A minibinder against a bacterial aldo/keto reductase

Target sequence: MTLSFSDTYRLNNGIEMPRHGFGVYKLTDEARMRTALETAVDVGYRLFDTASFYHNEKELGDFFASSGLKRDEFFVTTKMWNTEQGYDETLRAFEKSQKKLQLDKIDLYLVHWPKQDTFFDTWRAVEKLYDEGLVRAIGVSNFEAHHLDRLRTSANVLPVVDQLETHPHFPNHLLHRYLEELHIVHQAWSPLGRGGVLQEQILIDLAEKYGKSPAQIVLRWHLQNNISIIPKSETPSRIRENAAIYDFELSEADMRQVERLNTGERVSHAPDVMYVRSEI

Starting binder, 90 residues: MTPRERKLEKRREYNRLFPQIMTSINILEIRARRAGNDDAVDALDDLDIAIFRMDDVANDFFEDPDADEEIDEIIEIAREILPVLQRLVQ

Modelled complex:
Amino acid sequence: MTLSFSDTYRLNNGIEMPRHGFGVYKLTDEARMRTALETAVDVGYRLFDTASFYHNEKELGDFFASSGLKRDEFFVTTKMWNTEQGYDETLRAFEKSQKKLQLDKIDLYLVHWPKQDTFFDTWRAVEKLYDEGLVRAIGVSNFEAHHLDRLRTSANVLPVVDQLETHPHFPNHLLHRYLEELHIVHQAWSPLGRGGVLQEQILIDLAEKYGKSPAQIVLRWHLQNNISIIPKSETPSRIRENAAIYDFELSEADMRQVERLNTGERVSHAPDVMYVRSEI
Amino acid sequence: MTPRERKLEKRREYNRLFPQIMTSINILEIRARRAGNDDAVDALDDLDIAIFRMDDVANDFFEDPDADEEIDEIIEIAREILPVLQRLVQ
């Protein structure tokens, strides 16, 4: 399988999205964030994933304004937080994000969590933004199959992406297959399981076999499973390491070895535990 | 009980507390919005954000073999917050 850092997914609305992006969660120090972003651009990253919740959209926007990159050379994802969901709330949140990022258009706009009492109104607002050409694509994060089924009862535009917790301890295979049936791209958050999975002997052994790190094995495993990745790192050496996953290929047998790490255990919470419907 | 078993028990305790905290915040938010109490809505939105940030840190610590003391502190915070919220829900 020949993969390249510049490879894209064709989203269900025809837009191209890089398969491998750079997550900026917890990058809070302005100087360190700028160094991380400069390193990321230098090694080839062109997708940058943020959210209003991260409180760093302004710093990311300032970087783009001074970076020398043309607008069509980079892809920006942001998300509205749960307190910003609702029809008017989402429209106001988008305007704030747009201004902080200093962008006329956002490439991908996500509903961050399925706040079940409000996500119909939220989706109507993101559809309005899409129809007006203010966002090139609209998607969701942390939506389970039943959330998608409910949303689809009234949605005019299907989400292009579902961004989900995904890592070797929780590969989320059933939801992944459902997303493939709907032509929704599966994008992994916490693709390294917040680091906990990297101590597994299977990954250490595979890392030695391929002359890589356990993190590089896991990131390559995601891409070979057709799952988009947005690893977060702050240090230049880790940013370069996470990018250096295109000079090897895991065999089918080695892919199956990684699958043995599946315990079905999340490093966070199931979405239904986070937001119970008020009507129950 | 081994150290691994003790950490798993702590994760289970935290996972029992956190959803109840979020449920309480959601109930209070709905009531504040229905009452048109914008100040209460703003305070509950700030609390929602703070609780999610605590949760994100907790999930990092559960994956860190050296973070036992930090886990204990977060569980204690959750144990202190929940009764206050539940009383307000009454």

The site on the aldo/keto reductase consisted mostly of loops. The binder's first helix lay along the target's His269, Val273, Met274 and Tyr275, while its second met the aromatic Tyr25, Phe53 and Trp81 and the basic Lys26 and Arg194. All structures and outcomes came from computed predictions, compared with one another, and none was measured. Each variant carried binder mutations made in the parent sequence, the best design up to that point.

1. D48K reversed a charge in the second helix, where Asp48 hydrogen-bonded to the target's Trp81 and Tyr275 and rested against Thr83. Under D48K, the interface was predicted to become much weaker, and the parent sequence was kept. The variant could not be placed reliably on the target, so its contacts were unknown. A long, positive lysine probably could not replace a compact hydrogen-bond acceptor.

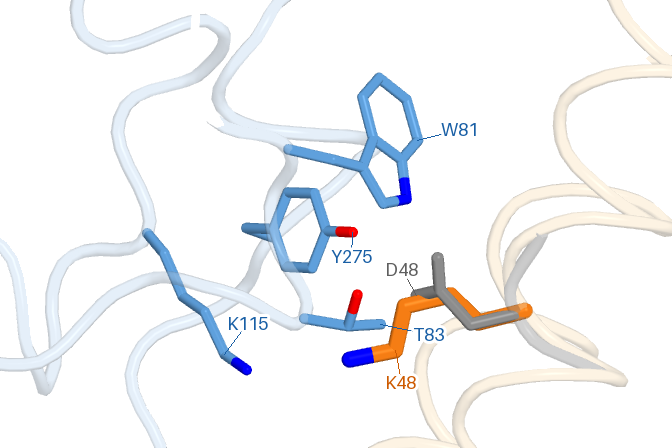
D48K laid onto the earlier design's pose, with the old side chain gray, the new one orange, and target residues Trp81, Thr83, Lys115 and Tyr275 blue. Throughout, dashed lines are the polar contacts of just the one model drawn; the description keeps to bonds found in a majority of the models.

2. D60N neutralized Asp60 of the second helix, which formed salt bridges with the target's Lys26 and Arg194. With D60N applied, modelled binding was reduced, and the mutation was dropped. Asn60 retained only a hydrogen bond to Lys26. Since the two side chains are nearly the same size, the loss probably reflected the value of negative charge beside this basic pair.

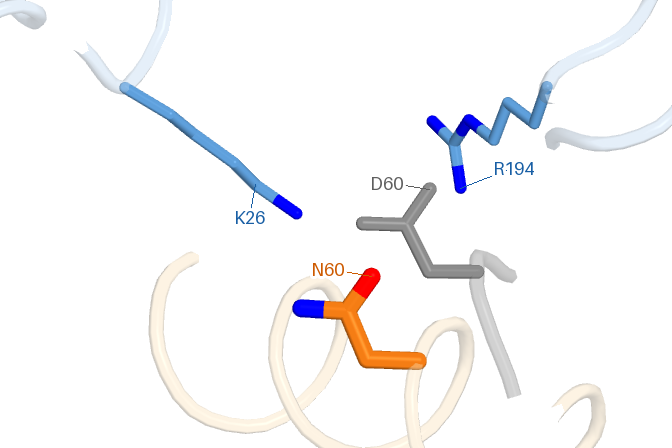
D60N with target residues Lys26 and Arg194.

3. P19D+D55N altered both helices: Pro19 in the first touched the target's Val273, and Asp55 in the second hydrogen-bonded to its His269. There was reason to expect stronger binding from the pair, and this variant became the parent sequence. Asp19 hydrogen-bonded to His269 and the Ala270 backbone and fitted against His269, Val273 and Met274, while Asn55 kept its bond and also lay against His269. The binder's Arg12 gained a salt bridge to target Glu265, and its Asn15 a bond to the Val267 backbone, although its Met22 and Phe52 lost some packing. The network around Asp19 seemed the likely benefit, but this variant alone could not separate the mutations.

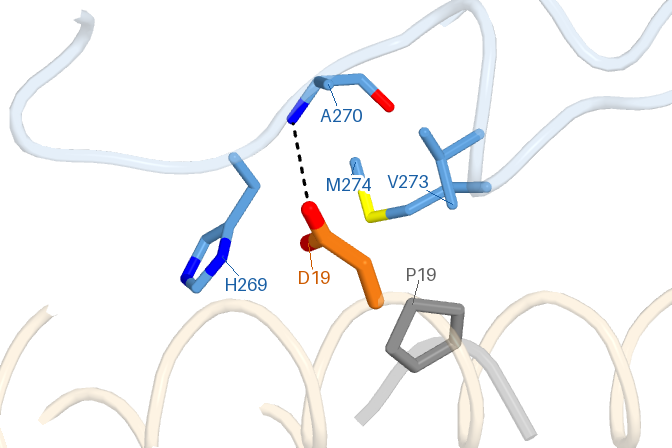
P19D with target residues His269, Ala270, Val273 and Met274.

4. T23V+I30M changed the first helix, where Thr23 hydrogen-bonded to the backbone of target Val273 and Ile30 lay against target Asp117 and Ser278. According to the prediction, the pair made the binder worse at holding the target, and neither was retained. Met30 kept the same partners, while Val23 touched target Met274 and made no hydrogen bond. Loss of the threonine hydroxyl was a plausible cause, though the more flexible methionine may have contributed.

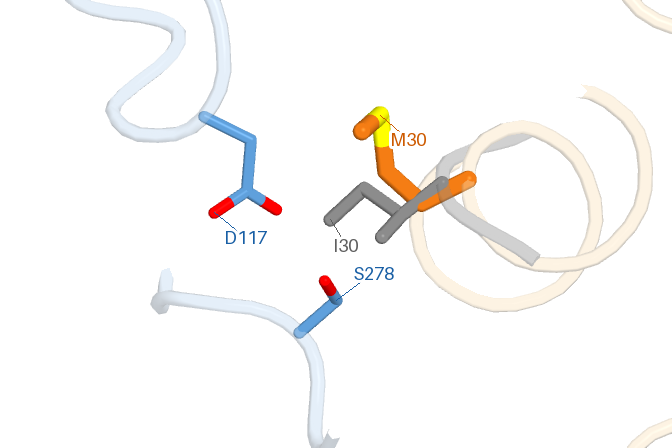
I30M with target residues Asp117 and Ser278.

5. E29T replaced Glu29 of the first helix, which formed a salt bridge with the target's Lys115. The mutation was expected to leave the complex about as stable as before, and the parent sequence stood. Thr29 found no lasting partner, and the binder's Phe18, Asp19 and Thr23 lost contacts, but its Ile27 and Arg31 reached target Glu279, the latter through a salt bridge. These gains and losses may have cancelled.

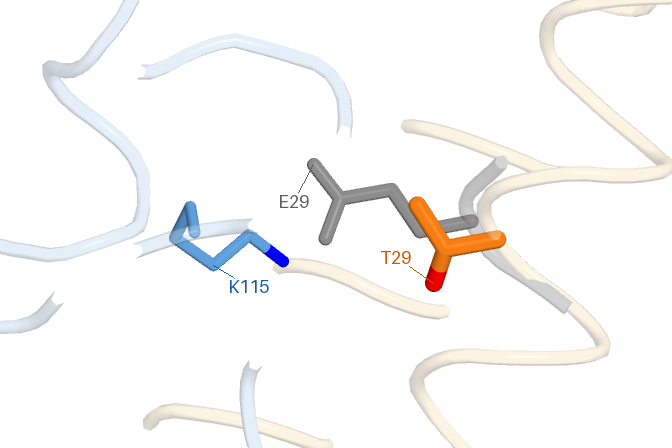
E29T with target residue Lys115.

6. D45N removed the charge from Asp45, which sat in the second helix against the target's Thr83. Under D45N, the predicted interface became stronger, and the mutation entered the parent sequence. Asn45 touched Thr83 just as the aspartate had, so the contacts did not explain the gain. A neutral amide may have been easier to withdraw from water than a carboxylate with no positive partner.

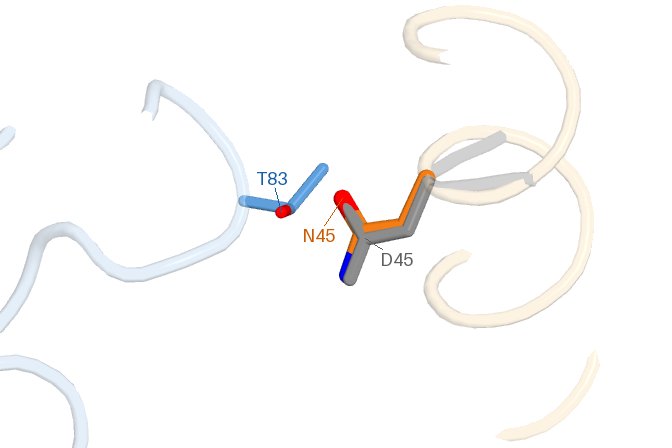
D45N with target residue Thr83.

7. D48Q put a longer, neutral amide in place of Asp48, which by now hydrogen-bonded to the target's Trp81 and Asn82 and touched Thr83. With D48Q applied, computed binding fell sharply, and the variant was set aside. No dependable bound arrangement emerged. Glutamine can still accept hydrogen bonds, which suggested that the position needed aspartate's charge, its short reach, or both.

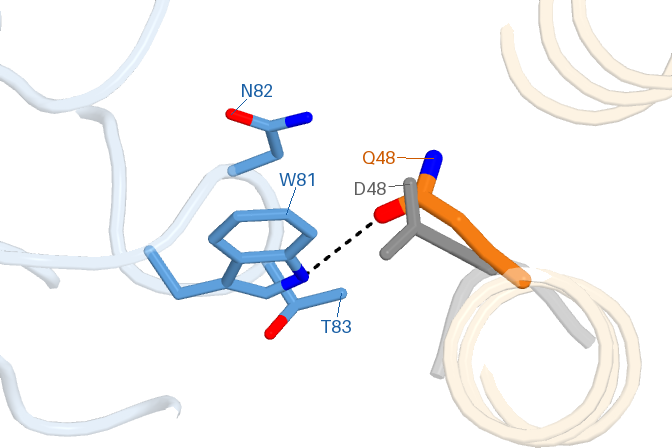
D48Q with target residues Trp81, Asn82 and Thr83.

8. D19E added a methylene to Asp19, the first-helix residue bonded to the target's His269 and Ala270 and seated against Val273 and Met274. There was reason to expect far weaker binding, so aspartate stayed. Glu19 kept the His269 bond and the Val273 contact but lost Ala270 and Met274, and the binder's Asn15 released the target's Val267 backbone. With charge unchanged, the likely fault was length, which may have disturbed the fit of helix against loop.

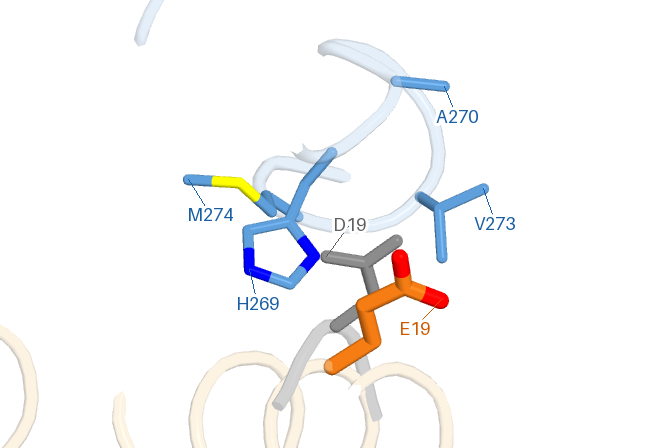
D19E with target residues His269, Ala270, Val273 and Met274.

9. N55D restored the original aspartate in the second helix, where Asn55 touched and hydrogen-bonded to the target's His269. According to the prediction, it made the binder better at holding the target, and it was carried forward. Asp55 made the same contacts, while the binder's Phe52 gained packing with target Trp113 and its Asn59 lost packing with target Arg194. A carboxylate was probably the better partner for the histidine. The result also pointed to P19D as the source of the gain in variant 3.

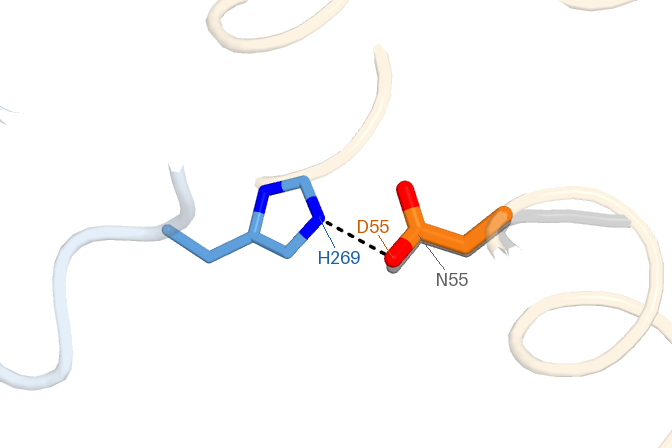
N55D with target residue His269.

10. D48E lengthened Asp48 while preserving its charge beside the target's Trp81, Asn82 and Thr83. The mutation was expected to weaken the complex and was not adopted. Glu48 bonded to Asn82 and reached target Lys115 with a salt bridge, but left Trp81 and Thr83, and the binder's Asn15 and Asp19 lost bonds to the target backbone. The penalty was milder than with lysine or glutamine, suggesting that negative charge helped and that the shorter acid fitted best.

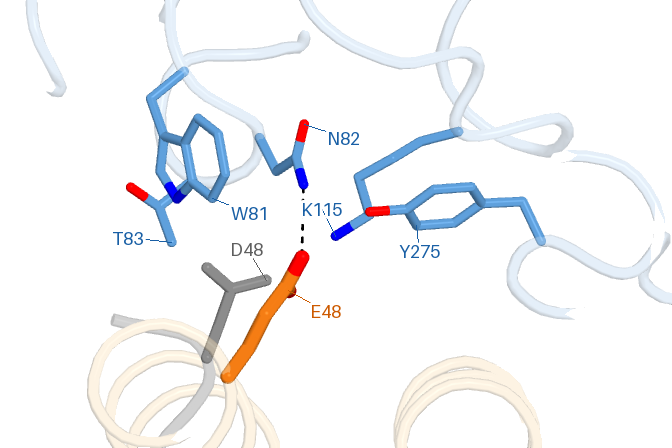
D48E with target residues Trp81, Asn82, Thr83, Lys115 and Tyr275.

11. I30R+D56Y replaced Ile30 in the first helix, beside the target's Asp117 and Ser278, and Asp56 in the second, which touched and hydrogen-bonded to its Tyr25 and Lys26. Under this pair, the modelled interface became much weaker, and the parent sequence was unchanged. Arg30 formed a salt bridge with Asp117 and a bond to the target's Val276 backbone. Tyr56 stayed against both partners but lost the Tyr25 hydrogen bond. Exchanging a small acid for a bulky ring near Lys26 may have been costly, but neither mutation was tried alone.

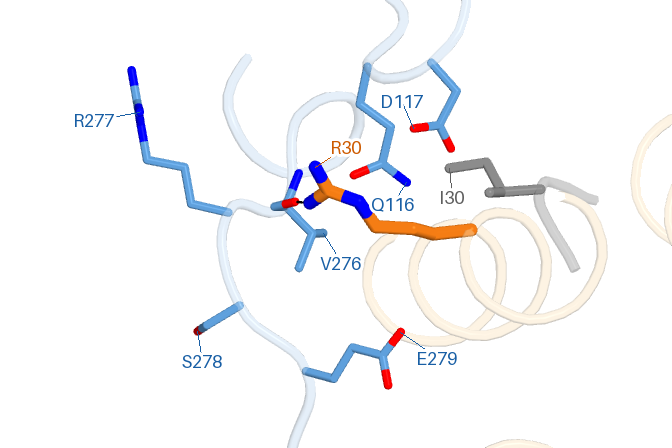
I30R with target residues including Gln116, Asp117, Val276 and Ser278.

12. F52Y added a hydroxyl to Phe52, the second-helix ring lodged among the target's Phe53, Trp81 and Trp113. With F52Y applied, predicted binding was reduced, and phenylalanine remained. Tyr52 kept those aromatic neighbours and gained a hydrogen bond to target Tyr275, so the contacts alone did not account for the loss. The new bond perhaps failed to repay the cost of bringing a polar group into a largely nonpolar cluster.

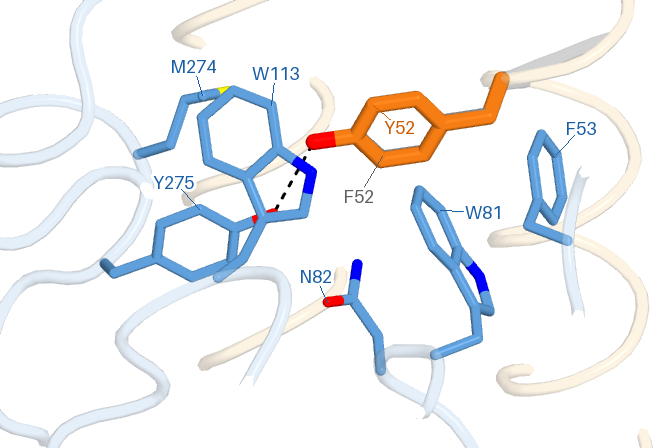
F52Y with target residues including Phe53, Trp81, Trp113 and Tyr275.

13. N59D placed a charge at Asn59 of the second helix, which hydrogen-bonded to the target's Arg194. There was reason to expect binding neither stronger nor weaker, and the parent sequence was retained. Asp59 lay against Arg194 and formed salt bridges with it and with target Lys26. The attraction may have been offset by the cost of shedding water, or by repulsion from the binder's own Asp56 and Asp60.

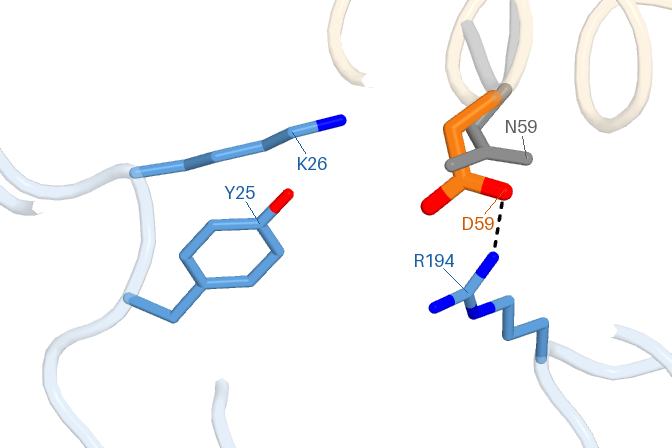
N59D with target residues Tyr25, Lys26 and Arg194.

14. N45D+N59D converted two second-helix amides to acids: Asn45, against the target's Thr83, and Asn59, bonded to its Arg194. According to the prediction, the binder was about as good at holding the target as before, and the pair was not taken up. Asp45 still touched Thr83, and Asp59 again bridged to Lys26 and Arg194. The penalty implied by variant 6 did not appear, so the advantage of Asn45 may have depended on the surrounding sequence.

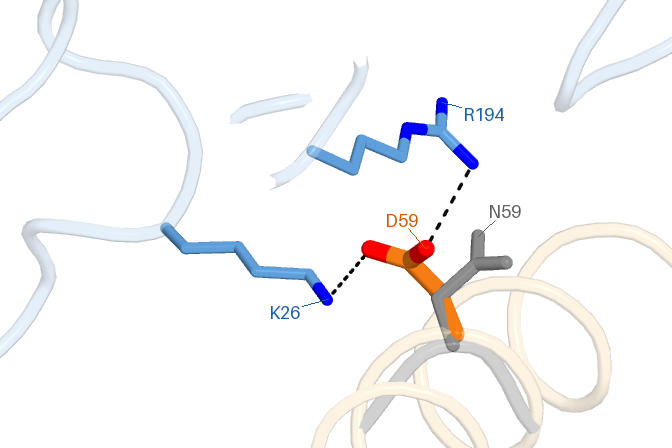
N59D, as part of N45D+N59D, with target residues Lys26 and Arg194.

15. D19P returned proline to the first helix in place of Asp19, which engaged the target's His269, Ala270, Val273 and Met274. The reversion was expected to weaken the complex greatly and was discarded. Pro19 touched only Val273, and the binder also lost the links from Arg12 to target Glu265 and from Asn15 to target Val267. This isolated the importance of Asp19, whose hydrogen bonds probably helped to seat the neighbouring turns of the helix.

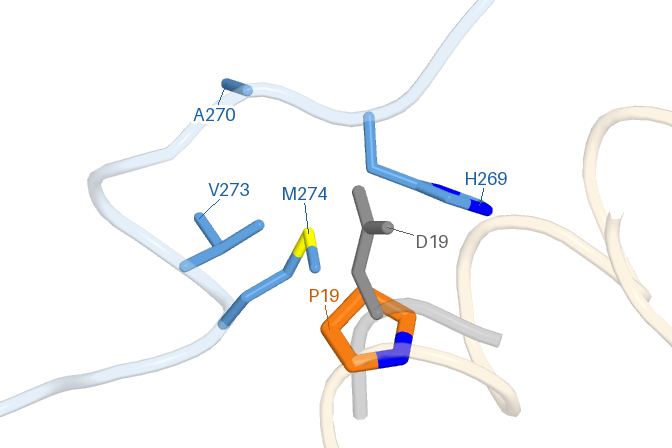
D19P with target residues His269, Ala270, Val273 and Met274.

16. R12P replaced Arg12 of the first helix, which lay against the target's Glu265 in a salt bridge. Under R12P, the computed interface became far weaker, and arginine was kept. Pro12 had no stable contact with the target, and the binder's Arg11 and Asn15 lost bonds to the backbone of target Val267 and Ser268, respectively. Proline lacks the amide hydrogen that a helix uses, so local distortion may have compounded the loss of the ion pair.

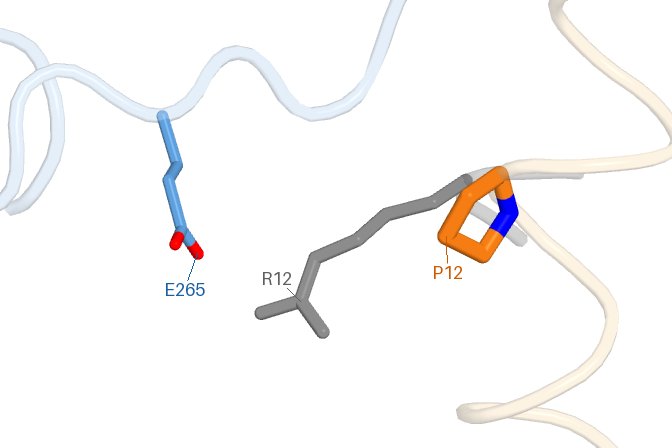
R12P with target residue Glu265.

17. D55S shortened and neutralized Asp55, the second helix's hydrogen-bonding and packing partner for the target's His269. With D55S applied, predicted binding was greatly reduced, and the parent sequence stood. Ser55 kept a hydrogen bond but no longer packed against the histidine, and the binder's Asp19 lost its own hold on His269. Aspartate, and less effectively the similarly sized asparagine, may have positioned that ring for both helices to engage.

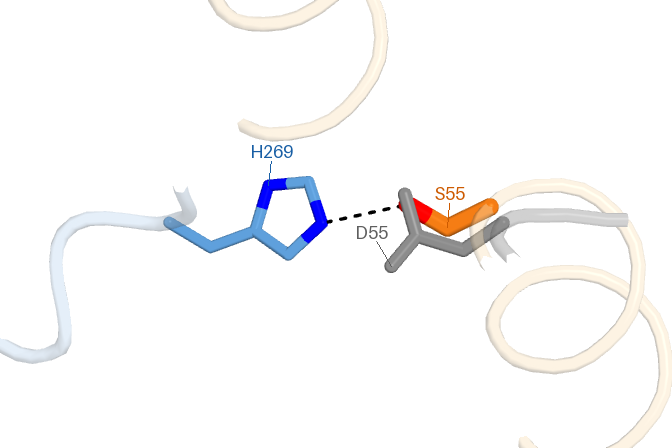
D55S with target residue His269.

The best design was variant 9, which differed from the start by P19D+D45N, D55N having been reversed. It was predicted to bind far better than the starting binder, and its interface was modelled with confidence.

Final sequence: MTPRERKLEKRREYNRLFDQIMTSINILEIRARRAGNDDAVDALNDLDIAIFRMDDVANDFFEDPDADEEIDEIIEIAREILPVLQRLVQ

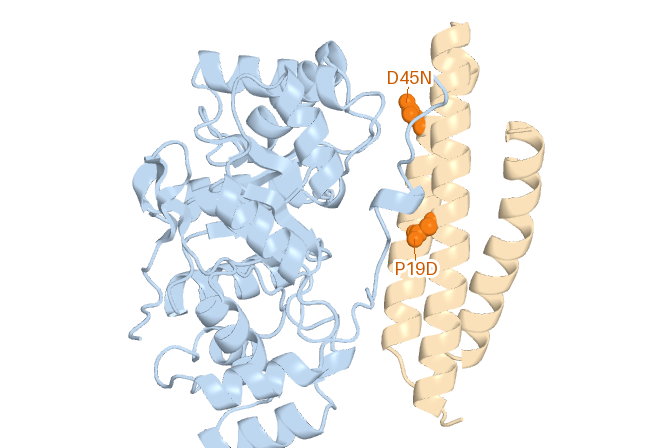
The final complex, with the target pale blue, the binder pale orange, and the changed side chains, Asp19 and Asn45, as orange spheres.

The predictions favored a binder with short acids at closely fitted positions: Asp19 and Asp55 around the target's His269, and Asp48 against its Trp81 and Asn82. They also favored phenylalanine at binder position 52 in the target's aromatic cluster, arginine at 12 opposite its Glu265, and an acid at 60 beside its Lys26. Support was less firm for a neutral amide at 45, and for the binder's Thr23, Ile30 and Asp56, which were changed only in pairs. Positions 29 and 59 tolerated the substitutions tried.

The changes to avoid, by the same predictions, were longer acids at 19 or 48, loss of negative charge at 48, 55 or 60, a hydroxyl on the ring at 52, and proline at 12 or 19. An added salt bridge or hydrogen bond did not by itself improve modelled binding; this target appeared to reward side chains matched to its loops in both length and charge.